Biochemist: The target is a DUF7726 domain-containing protein from Phytophthora, possibly just one domain of it.

Its sequence is: MSGPAKGAGNTTLHGASLFFYRREKRAKIEKTTQNSKDKKRKAAEQREEKAKKKKDGLDLLERIEEIELEDENVPVYDDCDDIRQKISEFLGEKIVTQAAFLTALGVSANNLHYFMGIRRGARSGAETVVYRKAYIFFEKKRIIEGGAKTKKRLENEERTGPKGFKADPRPTRRLPW

The starting minibinder is: SDEDERENLIGLAKFVFGQIDFEGGDEAIERAKKATSGRELIRIFEEAIKLAEEEVDEDNEESFEYFKSRFERFARSN

Computed backbone of the complex, before any changes:
């Protein structure tokens, strides 16, 4: 009785091959479906994180606005390059939009772009509304956050004394060349 | 002055490209600082604007459009 052993072996190997093919196809479908679910979950997490960040930024602006300093008498201890760097770093955190920042400072986009686009220099832009308003904004932020004065800030205090940097120096126009 | 206008344009580009934070932005700024002619600066920023435009988002659009307007004015003068 010899026939069915080889036929059964061929049938078993043929059936086993089809079984493995179907398992591989099913696993591929399941992997693709899982990847799609993971992508949707990550997108939802990113939206939720962005919304929280925006809320935190608006809360920060509100707390800063509520701080009362004698703004027109506050000595300035950051130079213009320090303020340009603080503006760039703050906006780069993406906690607050540029539009919201401009509103908080009470300045126009043109004011900001002029100050950020003028040539580098410790006193370059010292006459602008953005310089003093941004200094006061960041000083209020430091106070709210319990921030320590930096080494450079302490050096500036020593160098300039109790009056700080000049609040309103004459504009200096550079000649070409 | 022309030198002041060039320095101002580079300073504005540094701010705007930094906020967009696109690949090649920092290199463009360093090349711009070393440019020896207005035409060289124009080519550098034309290339950088194309790259930046693909990465601009809603937060940066106003600053980017402001920079492009100032760049076009500079380019017409050179």
């Amino acid at each position: 009785m010899s026939g069915p052993a080889k036929g059964a072996g061929n049938t078993t190997l043929h059936g086993a091959s089809l079984f493995f093919y179907r398992r591989e196809k099913r696993a591929k479908i399941e992997k693709t479906t899982q990847n799609s679910k993971d992508k949707k979950r990550k997108a939802a997490e990113q939206r939720e994180e962005k919304a929280k960040k925006k809320k935190d930024g608006l809360d920060l602006l509100e707390r800063i606005e509520e701080i009362e300093l004698e703004d027109e008498n506050v000595p300035v201890y950051d130079d213009c390059d320090d303020i340009r760097q603080k503006i760039s770093e703050f906006l780069g955190e993406k906690i607050v939009t540029q539009a919201a920042f401009l509103t908080a400072l009470g300045v126009s986009a043109n004011n900001l772009h002029y100050f950020m686009g003028i040539r580098r220099g410790a006193r370059s832009g010292a006459e602008t509304v953005v310089y003093r308003k941004a200094y006061i904004f960041f000083e209020k932020k430091r106070i709210i956050e319990g921030g320590a004065k930096t080494k450079k800030r302490l050096e500036n205090e020593e160098r300039t004394g109790p009056k700080g940097f000049k609040a309103d120096p004459r504009p200096t126009r550079r000649l070409p060349w | 002055s022309d030198e002041d206008e060039r320095e101002n344009l580079i300073g504005l580009a540094k701010f705007v490209f930094g906020q967009i934070d696109f690949e090649g932005g920092d290199e463009a700024i360093e090349r711009a600082k070393k440019a020896t002619s207005g035409r060289e600066l124009i080519r550098i920023f034309e290339e950088a604007i194309k790259l930046a435009e693909e990465e601009v988002d809603e937060d940066n659009e106003e600053s980017f459009e402001y920079f492009k307007s100032r760049f076009e004015r500079f380019a017409r003068s050179n």

Where do they meet?

Structural biologist: Along target helices and loops that present Leu91, Lys94 and Gln98, and the stretch from His113 to Arg120. Every structure and outcome here is a computed prediction, not a measurement.

Biochemist: The first trial changes the binder's phenylalanine 15 to isoleucine and glutamate 62 to tryptophan. What happens?

Structural biologist: Phe15, in helix 1, rests against target Leu91 and Met116; Glu62, in helix 4, grazes target Ala109 and His113. The predicted effect is strongly negative. No reliable pose emerges, and the mutations' effects cannot be separated.

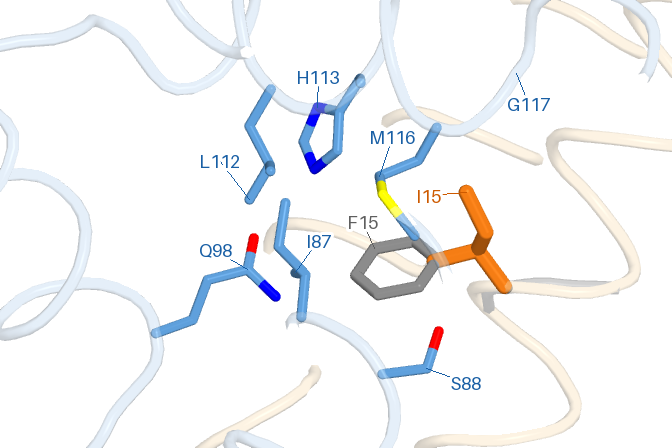
Phenylalanine 15 to isoleucine, overlaid on the earlier pose, with the old side chain gray, the new orange, and target residues including Met116 blue. Each close-up shows one of several predicted models, with close polar atoms joined by dashes; a bond that most other predictions lack is treated as absent in the text.

Biochemist: And phenylalanine 15 to leucine with tyrosine 66 to asparagine?

Structural biologist: Phe15 touches target Leu91 and Met116, and Tyr66, in helix 4, target His113. This scores far below the start. The binder shifts: Asn66 hydrogen-bonds to His113, but Leu15 keeps only Leu91. Losing both rings may leave the site poorly covered.

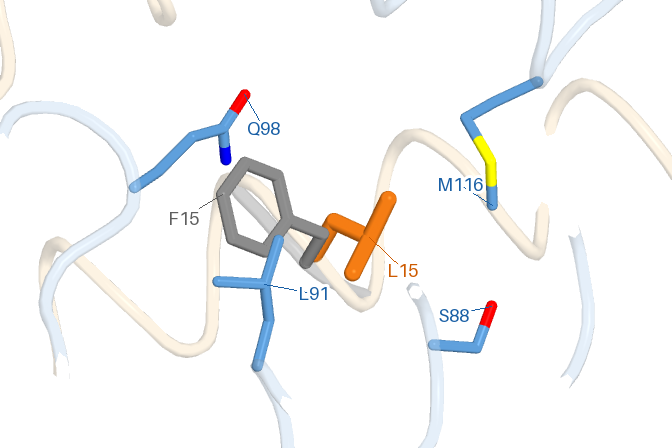
Phenylalanine 15 to leucine near target Leu91 and Met116, with the old binder overlaid on the new pose.

Biochemist: What about glycine 11 to leucine?

Structural biologist: Gly11, in helix 1, skims target Met116 and Gly117. The modelled interface deteriorates. Leu11 reaches target Arg120, but perhaps crowds a close approach between the chains.

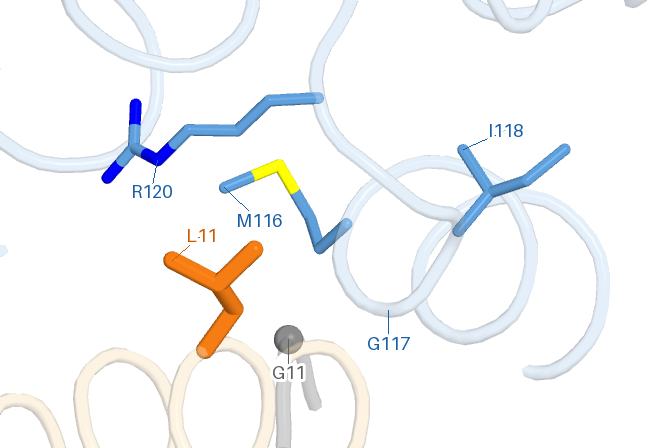
Glycine 11 to leucine near target Met116, Gly117 and Arg120.

Biochemist: Glutamine 19 to phenylalanine with serine 63 to alanine?

Structural biologist: Gln19, in helix 1, touches target Leu91 and hydrogen-bonds with Ser88 and Lys94. Ser63, in helix 4, hydrogen-bonds to target Gln98 and His113. The pair is predicted to strengthen binding and is carried forward. Phe19 lies against Leu91, Lys94 and Gln98, keeping its backbone bond to Lys94, while Ala63 simply touches His113. The ring's packing plausibly outweighs the lost hydrogen bonds, though neither mutation is isolated here.

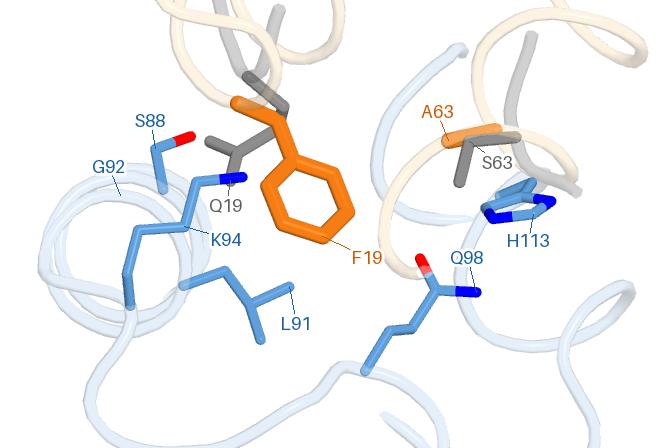
Glutamine 19 to phenylalanine and serine 63 to alanine near target Leu91, Lys94, Gln98 and His113.

Biochemist: How about phenylalanine 15 to tyrosine and threonine 36 to arginine?

Structural biologist: Phe15 now meets target Ser88, Leu91 and Met116; Thr36, in a loop, has no consistent partner. The variant scores below the best design so far. Tyr15 keeps those neighbours, Arg36 gains none, and Ala63 loses target His113. Burying a hydroxyl may be costly, although Arg36 could contribute.

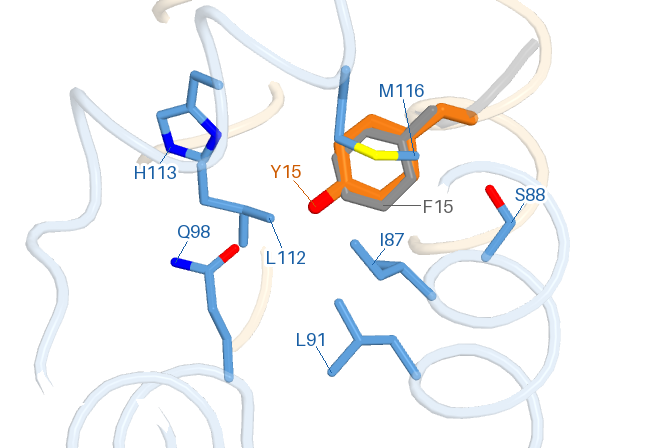
Phenylalanine 15 to tyrosine near target Ser88, Leu91 and Met116.

Biochemist: Asparagine 8 to tryptophan with tyrosine 66 to glutamine?

Structural biologist: Asn8, in helix 1, touches target Ile118 and hydrogen-bonds to the Arg119 backbone; Tyr66 leans on target His113. By the model, this variant is much less likely to bind. Its placement is uncertain, so contacts offer no explanation.

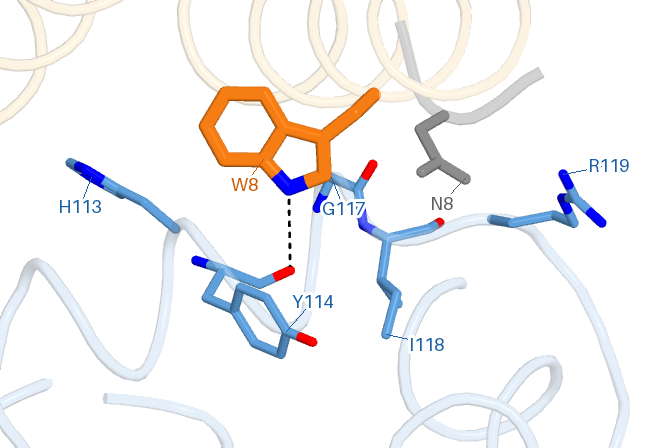
Asparagine 8 to tryptophan near target Tyr114, Ile118 and Arg119.

Biochemist: What do aspartate 59 to glutamine and alanine 63 to glutamine do?

Structural biologist: Asp59, in a loop, forms a salt bridge with target Lys94, touches Thr97 and hydrogen-bonds to the Gln98 backbone. Ala63 touches target His113. The modelled interface deteriorates sharply, leaving no dependable pose. Lost charge or added bulk could be responsible.

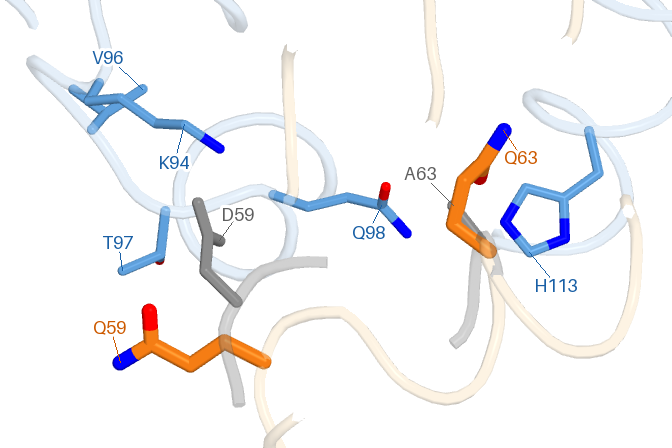
Aspartate 59 and alanine 63, each to glutamine, near target Lys94, Gln98 and His113.

Biochemist: And asparagine 8 to isoleucine with aspartate 59 to serine?

Structural biologist: The originals hydrogen-bond to the target backbone at Arg119 and Gln98, respectively, and Asp59 pairs with target Lys94. The predicted effect is strongly negative. The binder cannot be placed reliably, possibly because two polar anchors change together.

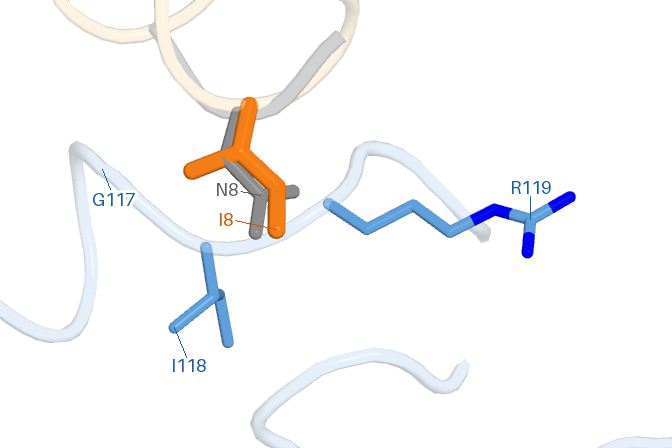
Asparagine 8 to isoleucine, overlaid on the earlier pose near target Ile118 and Arg119.

Biochemist: Asparagine 8 to tyrosine with glycine 18 to lysine?

Structural biologist: Asn8 sits against target Ile118 and Arg119; Gly18, in helix 1, brushes target Gly92. The modelled interface improves, and both mutations are kept. In a shifted pose, Tyr8 hydrogen-bonds to the target's His113 backbone and contacts Tyr114, Gly117, Ile118 and Pro176. Lys18 meets target Ser88, and binder Asp57 gains a salt bridge with target Lys94. Tyrosine's combination of ring and hydroxyl may help, but the credit belongs to the pair.

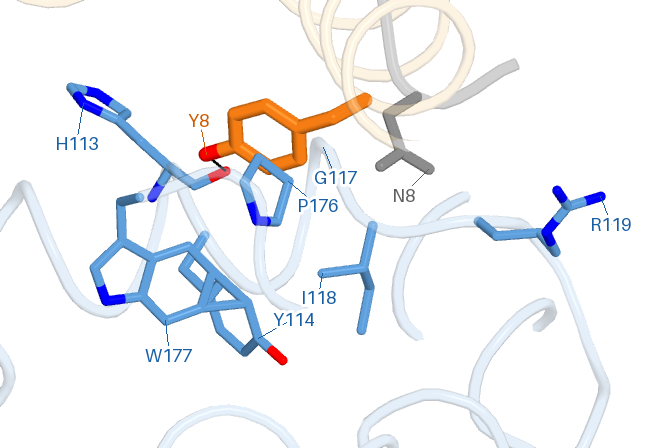
Asparagine 8 to tyrosine near target His113, Tyr114, Ile118 and Pro176.

Biochemist: What about glycine 11 to tryptophan and lysine 18 to threonine?

Structural biologist: Gly11's backbone hydrogen-bonds to target Arg120, and Lys18 touches target Ser88. This scores far below the best design so far, without a trustworthy pose. As with leucine, position 11 may lack room.

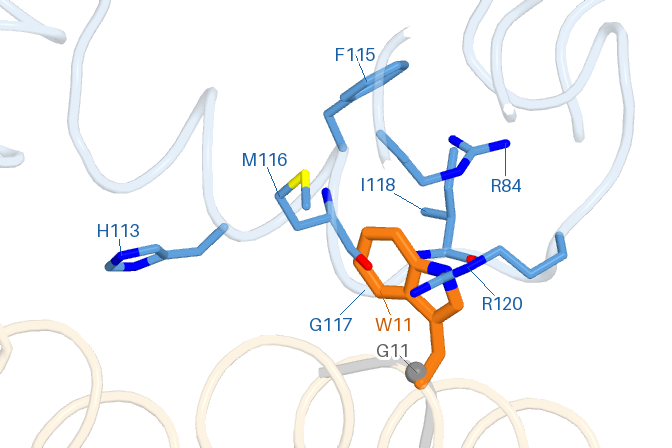
Glycine 11 to tryptophan, overlaid on the earlier pose near target Met116, Gly117 and Arg120.

Biochemist: Phenylalanine 15 to asparagine with alanine 63 to glutamine?

Structural biologist: Phe15 covers target Leu91 and Met116, while Ala63 meets target His113. The pair is predicted to weaken binding greatly. No clear arrangement emerges; a small polar amide probably suits that hydrophobic patch poorly, and Gln63 may be too large.

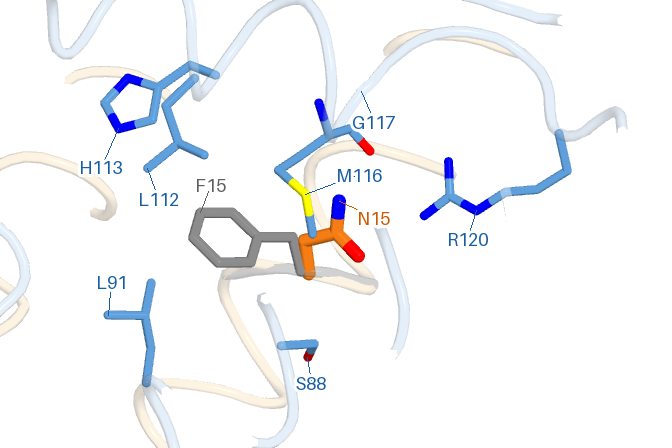
Phenylalanine 15 to asparagine, overlaid on the earlier pose near target Leu91 and Met116.

Biochemist: And phenylalanine 15 to glutamine with lysine 18 to tyrosine?

Structural biologist: Phe15 again starts on target Leu91 and Met116, and Lys18 on target Ser88. Binding becomes far less likely, by the model. The pose is unresolved, though losing hydrophobic cover is again a plausible cause.

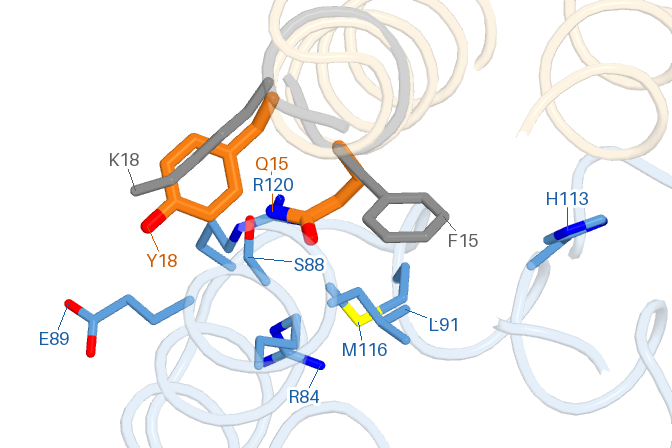
Lysine 18 to tyrosine and phenylalanine 15 to glutamine, overlaid on the earlier pose near target Ser88, Leu91 and Met116.

Biochemist: How about phenylalanine 19 to leucine and alanine 63 to serine?

Structural biologist: Phe19 contacts target Leu91, Lys94 and Gln98; Ala63 contacts target His113. The predicted effect is negative. Ser63 hydrogen-bonds to Gln98 and His113, but Leu19 nestles against Leu91 alone, keeping its backbone bond to Lys94. Both salt bridges to Lys94 vanish, so the ring may help position that lysine.

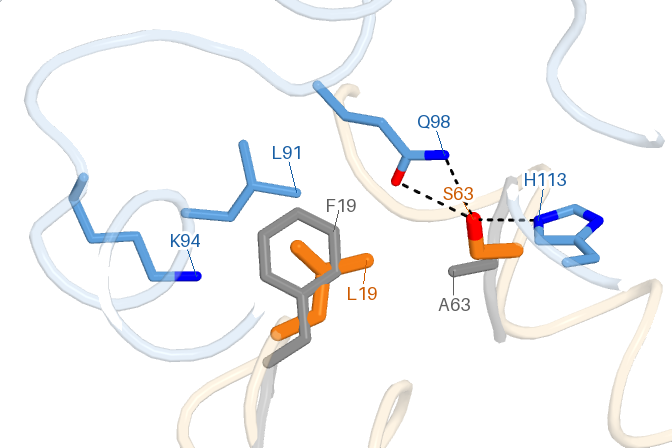
Phenylalanine 19 to leucine and alanine 63 to serine near target Leu91, Lys94, Gln98 and His113.

Biochemist: What does alanine 63 to serine do alone?

Structural biologist: Ala63 touches only target His113. The variant scores above the best design so far and replaces it. Ser63 keeps that contact and hydrogen-bonds to target Gln98 and His113, probably satisfying both with little added bulk. That points to Leu19 as the previous trial's liability.

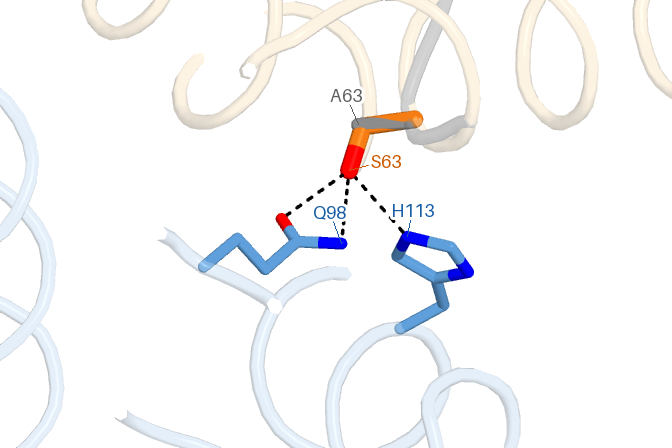
Alanine 63 to serine near target Gln98 and His113.

Biochemist: Tyrosine 8 to asparagine with threonine 36 to arginine?

Structural biologist: Tyr8 engages target His113, Tyr114, Gly117 and Ile118; Thr36 has no lasting contact. This is predicted to weaken binding. Asn8 returns to target Ile118 and Arg119, and binder Leu12 loses His113. Since Arg36 finds no steady partner, the missing tyrosine is the likelier cause.

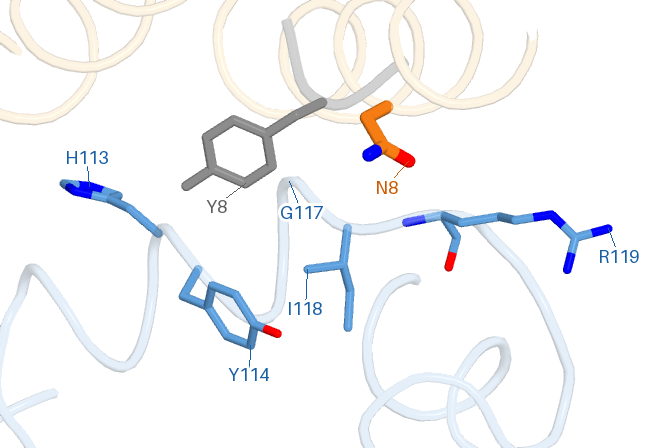
Tyrosine 8 to asparagine near target Tyr114, Ile118 and Arg119.

Biochemist: And phenylalanine 19 to asparagine with tyrosine 66 to threonine?

Structural biologist: Phe19 spans target Leu91, Lys94 and Gln98, and Tyr66 abuts target His113. The modelled interface deteriorates greatly. Asn19 hydrogen-bonds to Lys94 and Gln98 but leaves Leu91; Thr66 still touches His113, while Ser63 loses both hydrogen bonds. The new polar contact apparently cannot offset those losses.

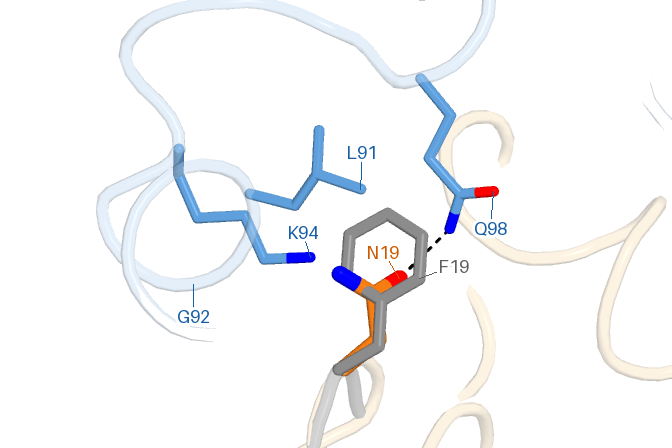
Phenylalanine 19 to asparagine near target Leu91, Lys94 and Gln98.

Biochemist: What about tyrosine 66 to leucine?

Structural biologist: Tyr66 rests on target His113. The variant scores below the best design so far. Leu66 touches target Ala109 and His113, while binder Leu12 loses target Gly117. A flat ring may fit against histidine better than a branched chain.

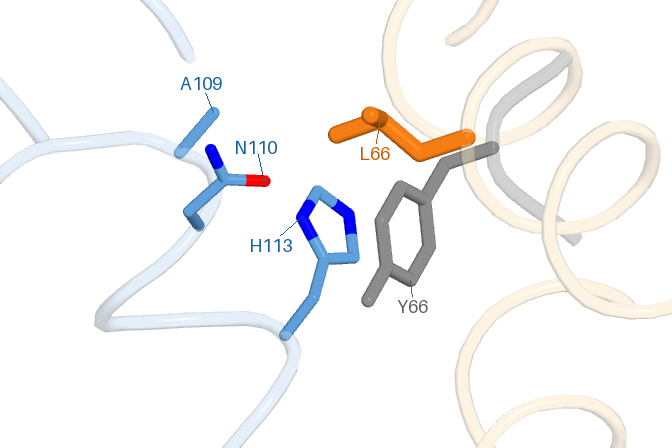
Tyrosine 66 to leucine near target Ala109 and His113.

Biochemist: Which design is best overall?

Structural biologist: The one from trial 14, which scores far above the start and has a confidently predicted interface. It carries asparagine 8 to tyrosine, glycine 18 to lysine and glutamine 19 to phenylalanine, with Ser63 restored.

Its sequence is: SDEDEREYLIGLAKFVFKFIDFEGGDEAIERAKKATSGRELIRIFEEAIKLAEEEVDEDNEESFEYFKSRFERFARSN

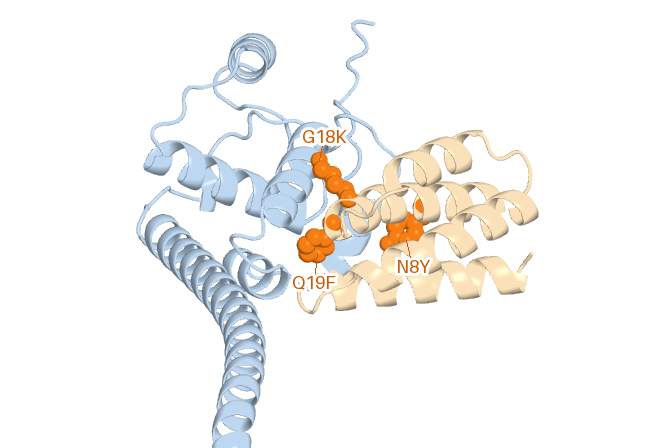
The final complex, with the target pale blue, the binder pale orange and side chains differing from the start as orange spheres.

Biochemist: So what does this target want from a binder?

Structural biologist: The predictions favor an aromatic face on helix 1: Tyr8 beside target Tyr114 and Ile118, Phe15 over target Leu91 and Met116, and Phe19 against target Leu91, Lys94 and Gln98. Around target His113, they favor small, hydrogen-bonding Ser63 and aromatic Tyr66, with hydrophobic Leu12 alongside. The binder's acidic Asp57 and Asp59 complement target Lys94, while Lys18's own contribution is unclear.

They disfavor bulk at position 11 and replacing the rings at 19 or 66 with leucine. On evidence from paired mutations only, they also disfavor replacing Phe15, even with tyrosine, removing Asp59's charge, or putting glutamine at 63.